Side-chain swaps in a nanobody against PilZ

The surface this nanobody covers on the bacterial pilus assembly protein PilZ is mostly β-strand, with a stretch of loop alongside, and it mixes hydrophobic, polar and charged side chains. Every structure and every change in binding described here is computed, and none has been measured.

Target sequence: MAESRFKKRHRKRISLNFGISKAEKFGFTDDINHHGLFVRSSVCAKPGATIKVEIKHESGLIAFLGEVRWAKKVPANILHKLKGGMGVQIISFLSGEEIYHALCDELVEKWGE

Starting nanobody: QVQLQESGGGLVQPGGSLRLSCAASGDISNIRSMGWYRQAPGHQRELVAVKLSNGNTWYTESVKGRFTISRDNARKMVYLQMNSLKPEDTAVYYCNALRSPNPDSFGEPYRYWGQGTQVTVSS

The predicted pose of the binder on its target:
Amino acid sequence: MAESRFKKRHRKRISLNFGISKAEKFGFTDDINHHGLFVRSSVCAKPGATIKVEIKHESGLIAFLGEVRWAKKVPANILHKLKGGMGVQIISFLSGEEIYHALCDELVEKWGE
Amino acid sequence: QVQLQESGGGLVQPGGSLRLSCAASGDISNIRSMGWYRQAPGHQRELVAVKLSNGNTWYTESVKGRFTISRDNARKMVYLQMNSLKPEDTAVYYCNALRSPNPDSFGEPYRYWGQGTQVTVSS
């Protein structure tokens, strides 16, 4: 699994749920920071839409309202090859804000190496 | 640089009504949301209601059907109409704005808070 000639792109994928009024749709992310995340899914809301996002974490539920700032829809069977999904800006946390920020800090430390 | 000033808090009996006002001034371009949070003693600050730039609103479950958020663009005001007030609505209410001029969803937004206005619901 190690490829020293090509930089190792070992991203931890985080499963999540999202939706307009309920977080019923499945997605995942491997690109987050304190202010937003890329939600990978074949099901996309339009730019400008508000979505609820939920991440189940061992320490508790992370939930927030996000605004879709951009979207690129791709079919589910090619999602892993094409980076389809939504750029989501976090508007307001509903729960688990400290858990989310700790997760971001952990990932930033890994990337800084 | 956005300044927010709340008003309209006070003491009311259960079942009563209040209207909170939030006046916004300064650089209000690229506001993505304006809303209301509340904090009771010994509790974390919680989101109550938010109005987004696309016009959509969200309310925490305990206030749905009783509270209404609205905006007057001409006066640069945001309001929270609170009806059927209950003792558990007692808190300091804060106006909040999120401004995000950068379209990059990962860029840091600016968040602004008012000083708060006390709402007390008791007999």

Residues are numbered sequentially along each chain, without an antibody numbering scheme. All swaps are in the binder. Each trial is compared with the reference, the best design so far, which at first is the starting nanobody.

Trial 1. Do F106L and R111N, both in CDR3, reduce binding to the target? Prediction: yes, greatly. In the reference, F106 lies against target D31, N33, G36, L37 and F38, while R111 hydrogen-bonds to the backbone of target I90 and I91. The variant cannot be placed reliably on the target, so its contacts are unknown, and neither swap can be singled out. Both are dropped.

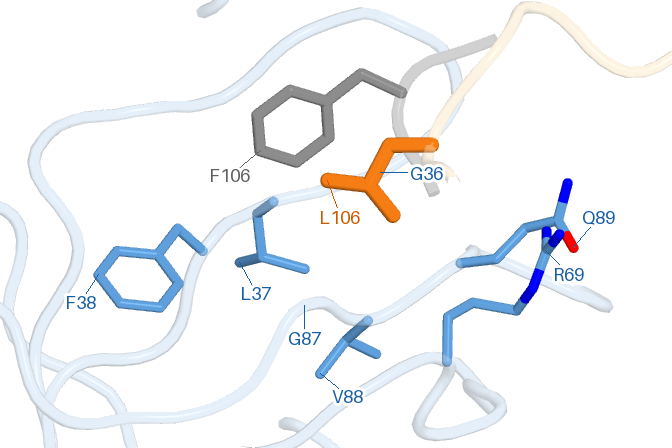
F106L near target G36, L37, F38, R69 and Q89, with the old side chain gray, the new one orange and target residues blue. Throughout, dashed lines are the polar contacts of just the one model drawn; the description keeps to bonds found in a majority of the models.

Trial 2. Is complex formation favoured or disfavoured by S33A in CDR1 together with S105P in CDR3? Prediction: favoured. Binder position 33 only grazes target I91, before and after. P105 keeps the serine's contacts with target R69, G87, V88 and Q89 and adds W70. Proline offers a nonpolar ring and restricts the loop's backbone, which may explain the gain, though the swaps are not tested apart. Both enter the reference.

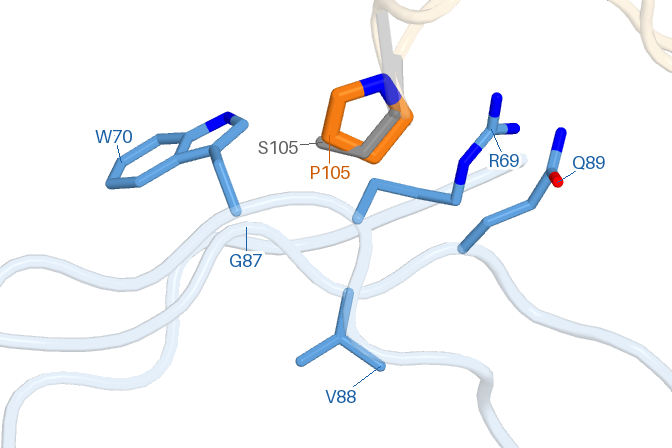
S105P with target R69, W70, G87, V88 and Q89.

Trial 3. Does the variant with L52H in CDR2 and P105E in CDR3 hold the target more tightly? Prediction: seemingly not; its grip loosens sharply. H52 trades the leucine's contact with target T50 for a hydrogen bond to target E67, still touching I91. E105 makes no lasting contact where proline was well seated, and binder F106 loses target D31 and I32. New hydrogen bonds elsewhere apparently cannot compensate. The reference stands.

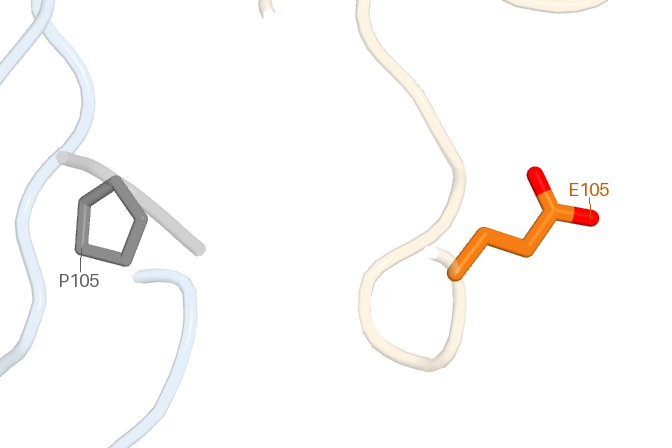
P105E, with the old binder laid onto the new pose and no target residue near enough to draw.

Trial 4. Compared with the reference, does the CDR3 variant with S100V and E108P gain or lose affinity? Prediction: it loses affinity. S100 hydrogen-bonds to target R69 and Q89, whereas valine, lacking a hydroxyl, merely rests against Q89. Binder position 108 touches target H35 either way, and binder R111 loses its bond to target I90. The missing hydrogen bonds are a plausible cause, but the proline could contribute. Neither swap is kept.

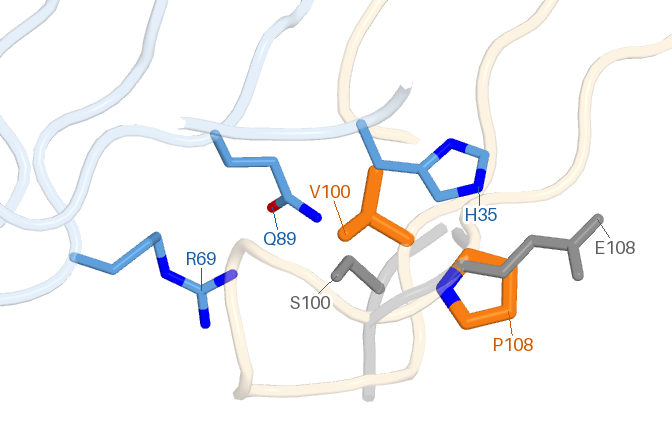
S100V and E108P with target H35, R69 and Q89.

Trial 5. What is the expected affinity change for L52E in CDR2? Prediction: a decrease. Leucine sits against target T50 and I91. Glutamate gains a hydrogen bond to T50, but gives up I91 and brings a negative charge close to target E67. Repulsion and lost hydrophobic contact probably outweigh the new bond, and L52 stays.

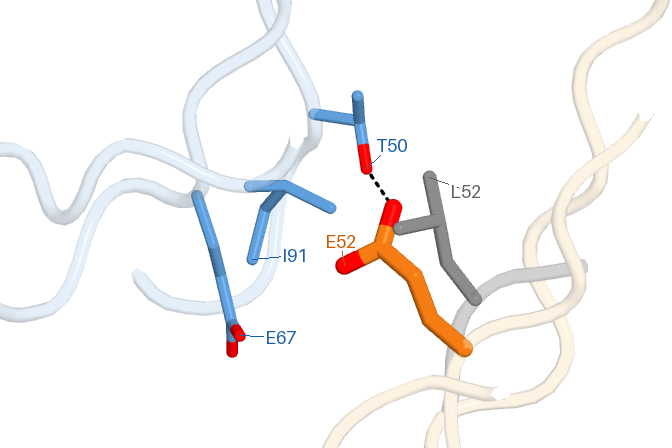
L52E with target T50, E67 and I91.

Trial 6. Does R111Y in CDR3 reduce binding to the target? Prediction: yes, it reduces it. Arginine hydrogen-bonds to the backbone of target I90 and I91, and tyrosine reaches only that of I90. A rigid ring with a hydroxyl may fit this strand less comfortably than a flexible arginine does. R111 is retained.

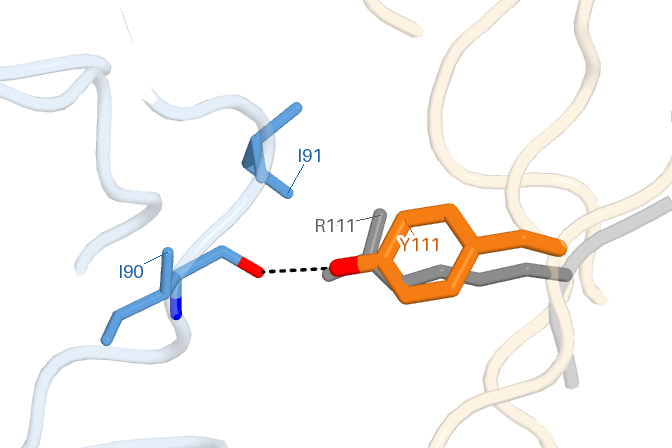
R111Y with target I90 and I91.

Trial 7. Is complex formation favoured or disfavoured by S53K in CDR2 with R111I in CDR3? Prediction: neither; it is essentially unaffected. S53 just brushes target E67, and neither K53 nor I111 keeps a steady contact. Binder N54 gains a hydrogen bond to target T50, while binder Y37 loses one to target S92. The arginine's backbone bonds thus seem dispensable in this pairing, so bond loss alone is a doubtful explanation for trial 6. The reference is unchanged.

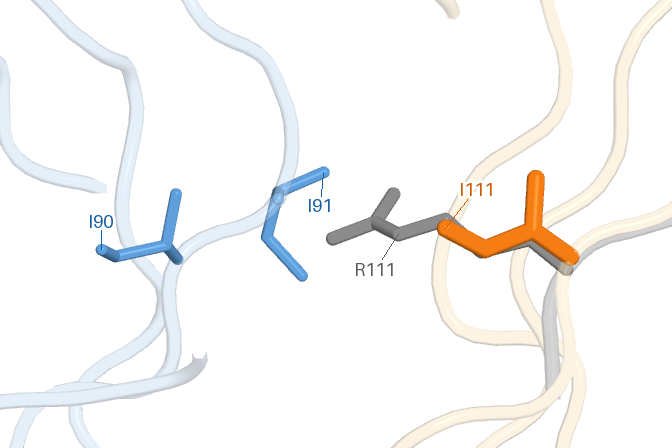
R111I with target I90 and I91.

Trial 8. Does the variant with R32S in CDR1 and F106L in CDR3 hold the target more tightly? Prediction: seemingly not; its grip loosens. Binder R32 forms a salt bridge with target E67, whereas serine only skims target Q89. L106 keeps the backbone hydrogen bond to target N33 but no longer covers target D31, I32 or F38. Binder R111 also loses its bond to target I90. Either swap could be responsible, and both are discarded.

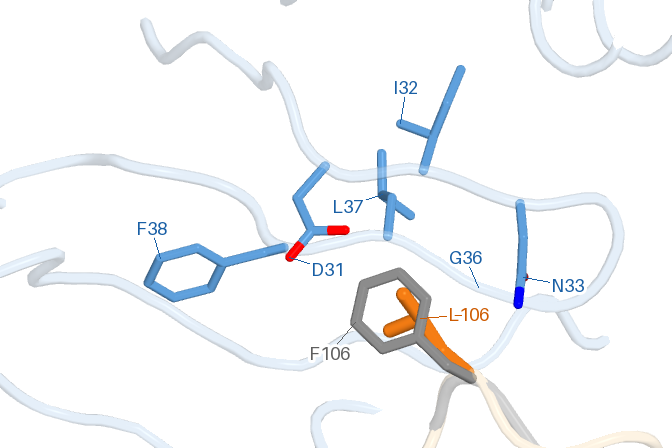
F106L with target D31, I32, N33, G36, L37 and F38.

Trial 9. Does the CDR3 variant with P103L and F106L gain or lose affinity relative to the reference? Prediction: it loses affinity. Binder position 103 stays at the fringe, near target R69 and now W70, and binder N102 gains a backbone hydrogen bond to R69. L106 again misses target D31 and F38. Leucine probably fills this site less fully than phenylalanine, although it is not tested alone. Neither swap carries forward.

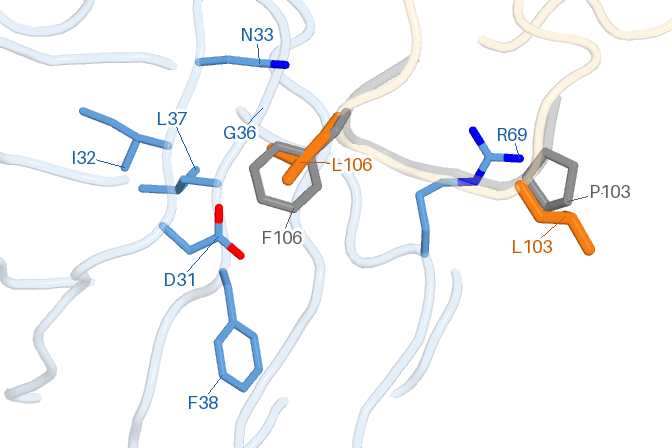
F106L and P103L with target D31, I32, N33, G36, L37, F38 and R69.

Trial 10. What is the expected affinity change for R32Y in CDR1? Prediction: a large decrease. Tyrosine lies against target E67 and Q89 and hydrogen-bonds to Q89, but cannot replace the salt bridge to E67. Binder R111 loses its bond to target I90 too. The positive charge appears worthwhile despite nearby target R69, and the ring's bulk may add to the cost. R32 stays.

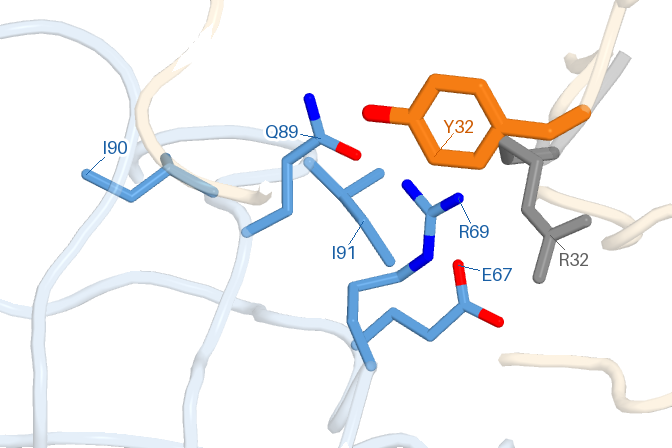
R32Y with target E67, R69, Q89, I90 and I91.

Trial 11. Does L98V in CDR3 reduce binding to the target? Prediction: no, binding holds. Both side chains touch target I91, which binder R32 now contacts as well. Binder N54 gains a hydrogen bond to target T50, and binder Y37 loses its bond to target S92. A smaller aliphatic group seems sufficient here, but with no clear gain the reference keeps L98.

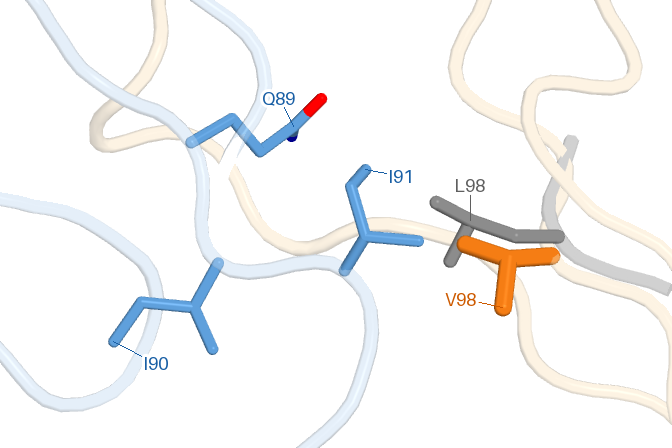
L98V with target Q89, I90 and I91.

Trial 12. Is complex formation favoured or disfavoured by F106W in CDR3? Prediction: disfavoured. Tryptophan keeps the backbone bond to target N33, adds a hydrogen bond to the backbone of target D31 and reaches W70, but leaves target I32 and G36. The larger ring presumably sits differently in a site that phenylalanine matches well. F106 remains.

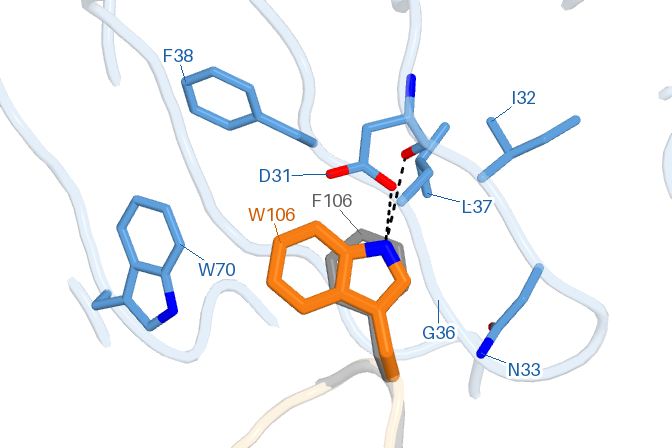
F106W with target D31, I32, N33, G36, L37, F38 and W70.

Trial 13. Does the P105G variant, altered in CDR3, hold the target more tightly? Prediction: seemingly not; its grip is far looser. Proline nestles against target R69, W70, G87, V88 and Q89, while the glycine variant yields no trustworthy binding arrangement to inspect. Glycine removes the side chain and frees the backbone, so both packing and loop shape may suffer. P105 is kept.

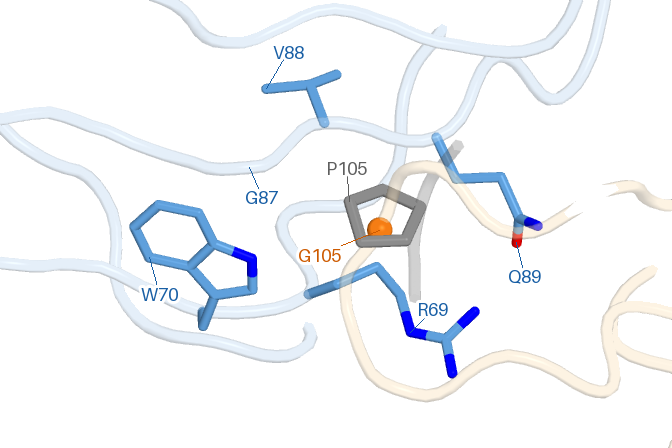
P105G with target R69, W70, G87, V88 and Q89.

Trial 14. Does the N54S variant, altered in CDR2, gain or lose affinity against the reference? Prediction: neither; affinity is conserved. Asparagine and serine both hydrogen-bond to the backbone of target G48, suggesting that either small polar side chain can do the job. The reference keeps N54.

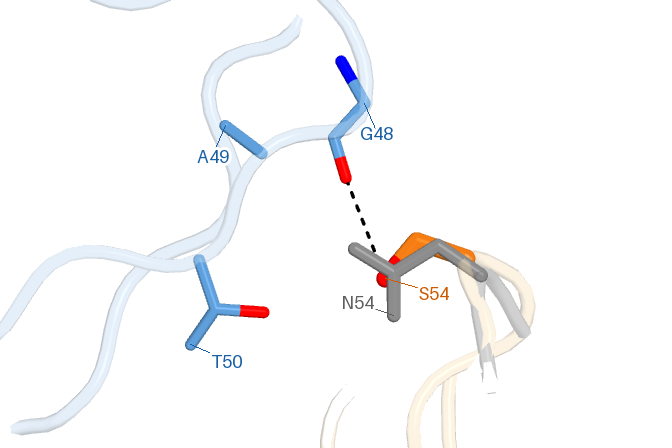
N54S with target G48, A49 and T50.

Trial 15. What is the expected affinity change for G107A in CDR3? Prediction: an increase. Glycine and alanine alike make only glancing contact with target H35 and Q89, so local contacts do not explain it. Elsewhere, binder framework residue Q44 gains a hydrogen bond to target E98, and binder N54 gains one to target T50. Alanine may steady the loop beside binder F106. A107 joins the reference.

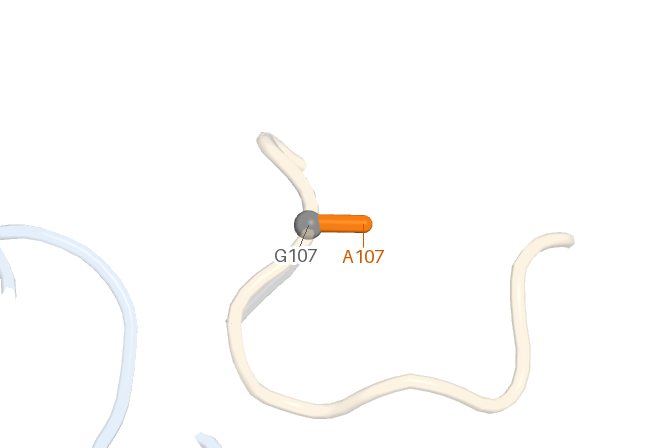
G107A, with no target residue near enough to draw.

Trial 16. Does R32F in CDR1 reduce binding to the target? Prediction: yes, severely. Phenylalanine rests against target E67 and Q89 without the salt bridge. The interface shifts: binder A107 gains a backbone hydrogen bond to target Q89, but binder Q44 and N54 lose their bonds to target E98 and T50. As with tyrosine, a neutral ring seems a poor partner for the acidic E67. The swap is dropped.

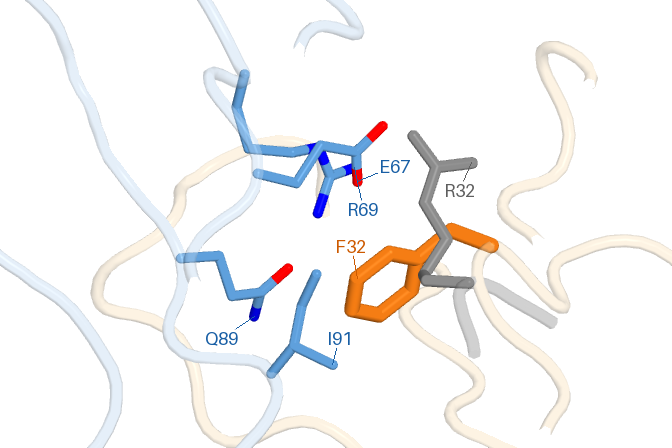
R32F with target E67, R69, Q89 and I91.

Trial 17. Is complex formation favoured or disfavoured by L98F with P103D, both in CDR3? Prediction: disfavoured. F98 spreads from target I91 onto Q89 and I90, while D103 stays marginal, near target R69 and W70. Binder N102 gains a backbone bond to R69, but the bonds from binder Q44 and N54 to target E98 and T50 disappear. The ring may nudge the binder out of position, though the aspartate cannot be excluded. Neither is adopted.

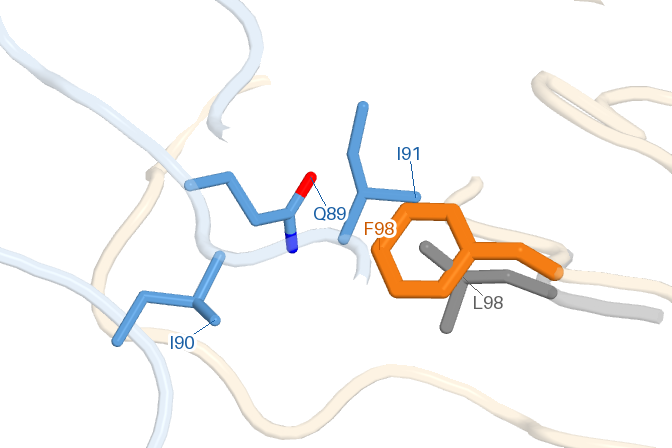
L98F with target Q89, I90 and I91.

Trial 18. Does the variant with only S100V in CDR3 hold the target more tightly? Prediction: seemingly not; its grip loosens. Valine again replaces hydrogen bonds to target R69 and Q89 with simple contact against Q89. Binder P105 loses target W70 and binder R111 its bond to target I90, although binder N56 gains one to target T50. This swap is costly by itself, probably because these polar partners suit a hydroxyl. S100 stays.

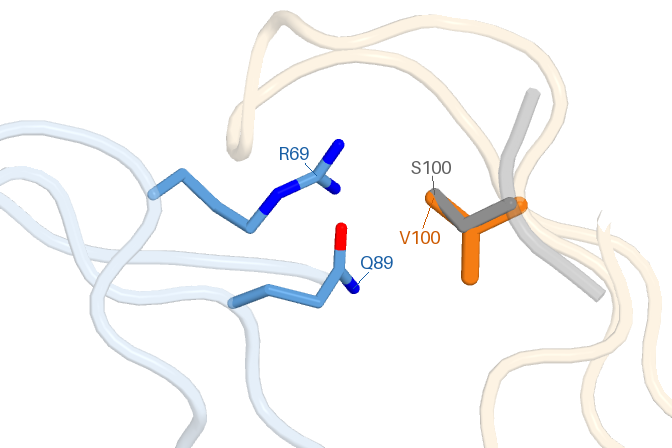
S100V with target R69 and Q89.

Trial 19. Does the CDR3 variant with L98V and P103E gain or lose affinity compared with the reference? Prediction: neither; affinity is about the same. V98 now only brushes target I91, and binder L52 loses it, while binder R32 moves against it. E103, like the proline, scarcely reaches target R69 and forms no salt bridge. Both swaps appear tolerable, but the reference stands.

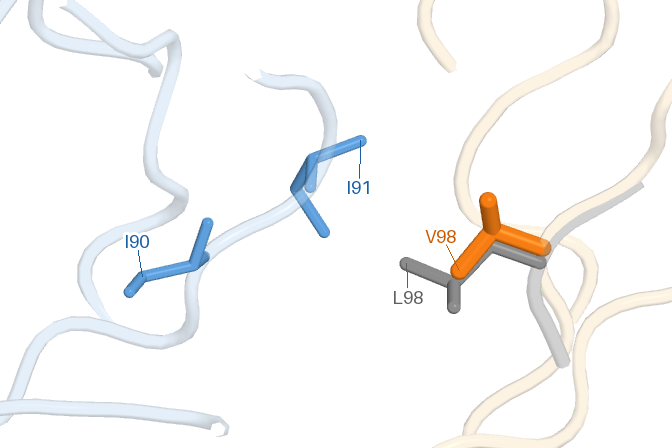
L98V with target I90 and I91.

The best design overall is the reference from trial 15, carrying S33A, S105P and G107A. It is predicted to bind far better than the starting nanobody, and its interface is modelled with confidence.

Final nanobody: QVQLQESGGGLVQPGGSLRLSCAASGDISNIRAMGWYRQAPGHQRELVAVKLSNGNTWYTESVKGRFTISRDNARKMVYLQMNSLKPEDTAVYYCNALRSPNPDPFAEPYRYWGQGTQVTVSS

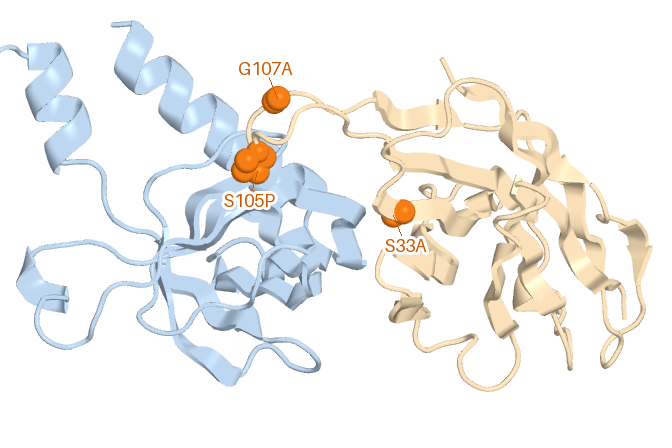
The whole final complex, with the target pale blue, the binder pale orange and the side chains that differ from the start as orange spheres.

For this target, the predictions favour a well-shaped CDR3 supported by a charge pair from CDR1. In CDR3 they favour proline at 105 against target R69, W70 and G87 to Q89, phenylalanine at 106 against target D31 to N33 and G36 to F38, alanine over glycine at 107, and serine at 100 to hydrogen-bond with target R69 and Q89. In CDR1 they favour arginine at 32, opposite target E67.

Around target I91, they favour leucine at binder 52 and leucine or valine at 98. Binder 54 accepts asparagine or serine. Arginine at 111 suits the target backbone, though it appears replaceable in one pairing. Binder W58, against target L65 and L94, and P109, against target H35, also contribute contacts but are untested.

The predictions argue against aromatic rings at binder 32, glutamate at 52, valine at 100, glycine at 105, tryptophan at 106 and tyrosine at 111. Glutamate at 105, leucine at 106 and phenylalanine at 98 are also suspect, though each appears only alongside another swap.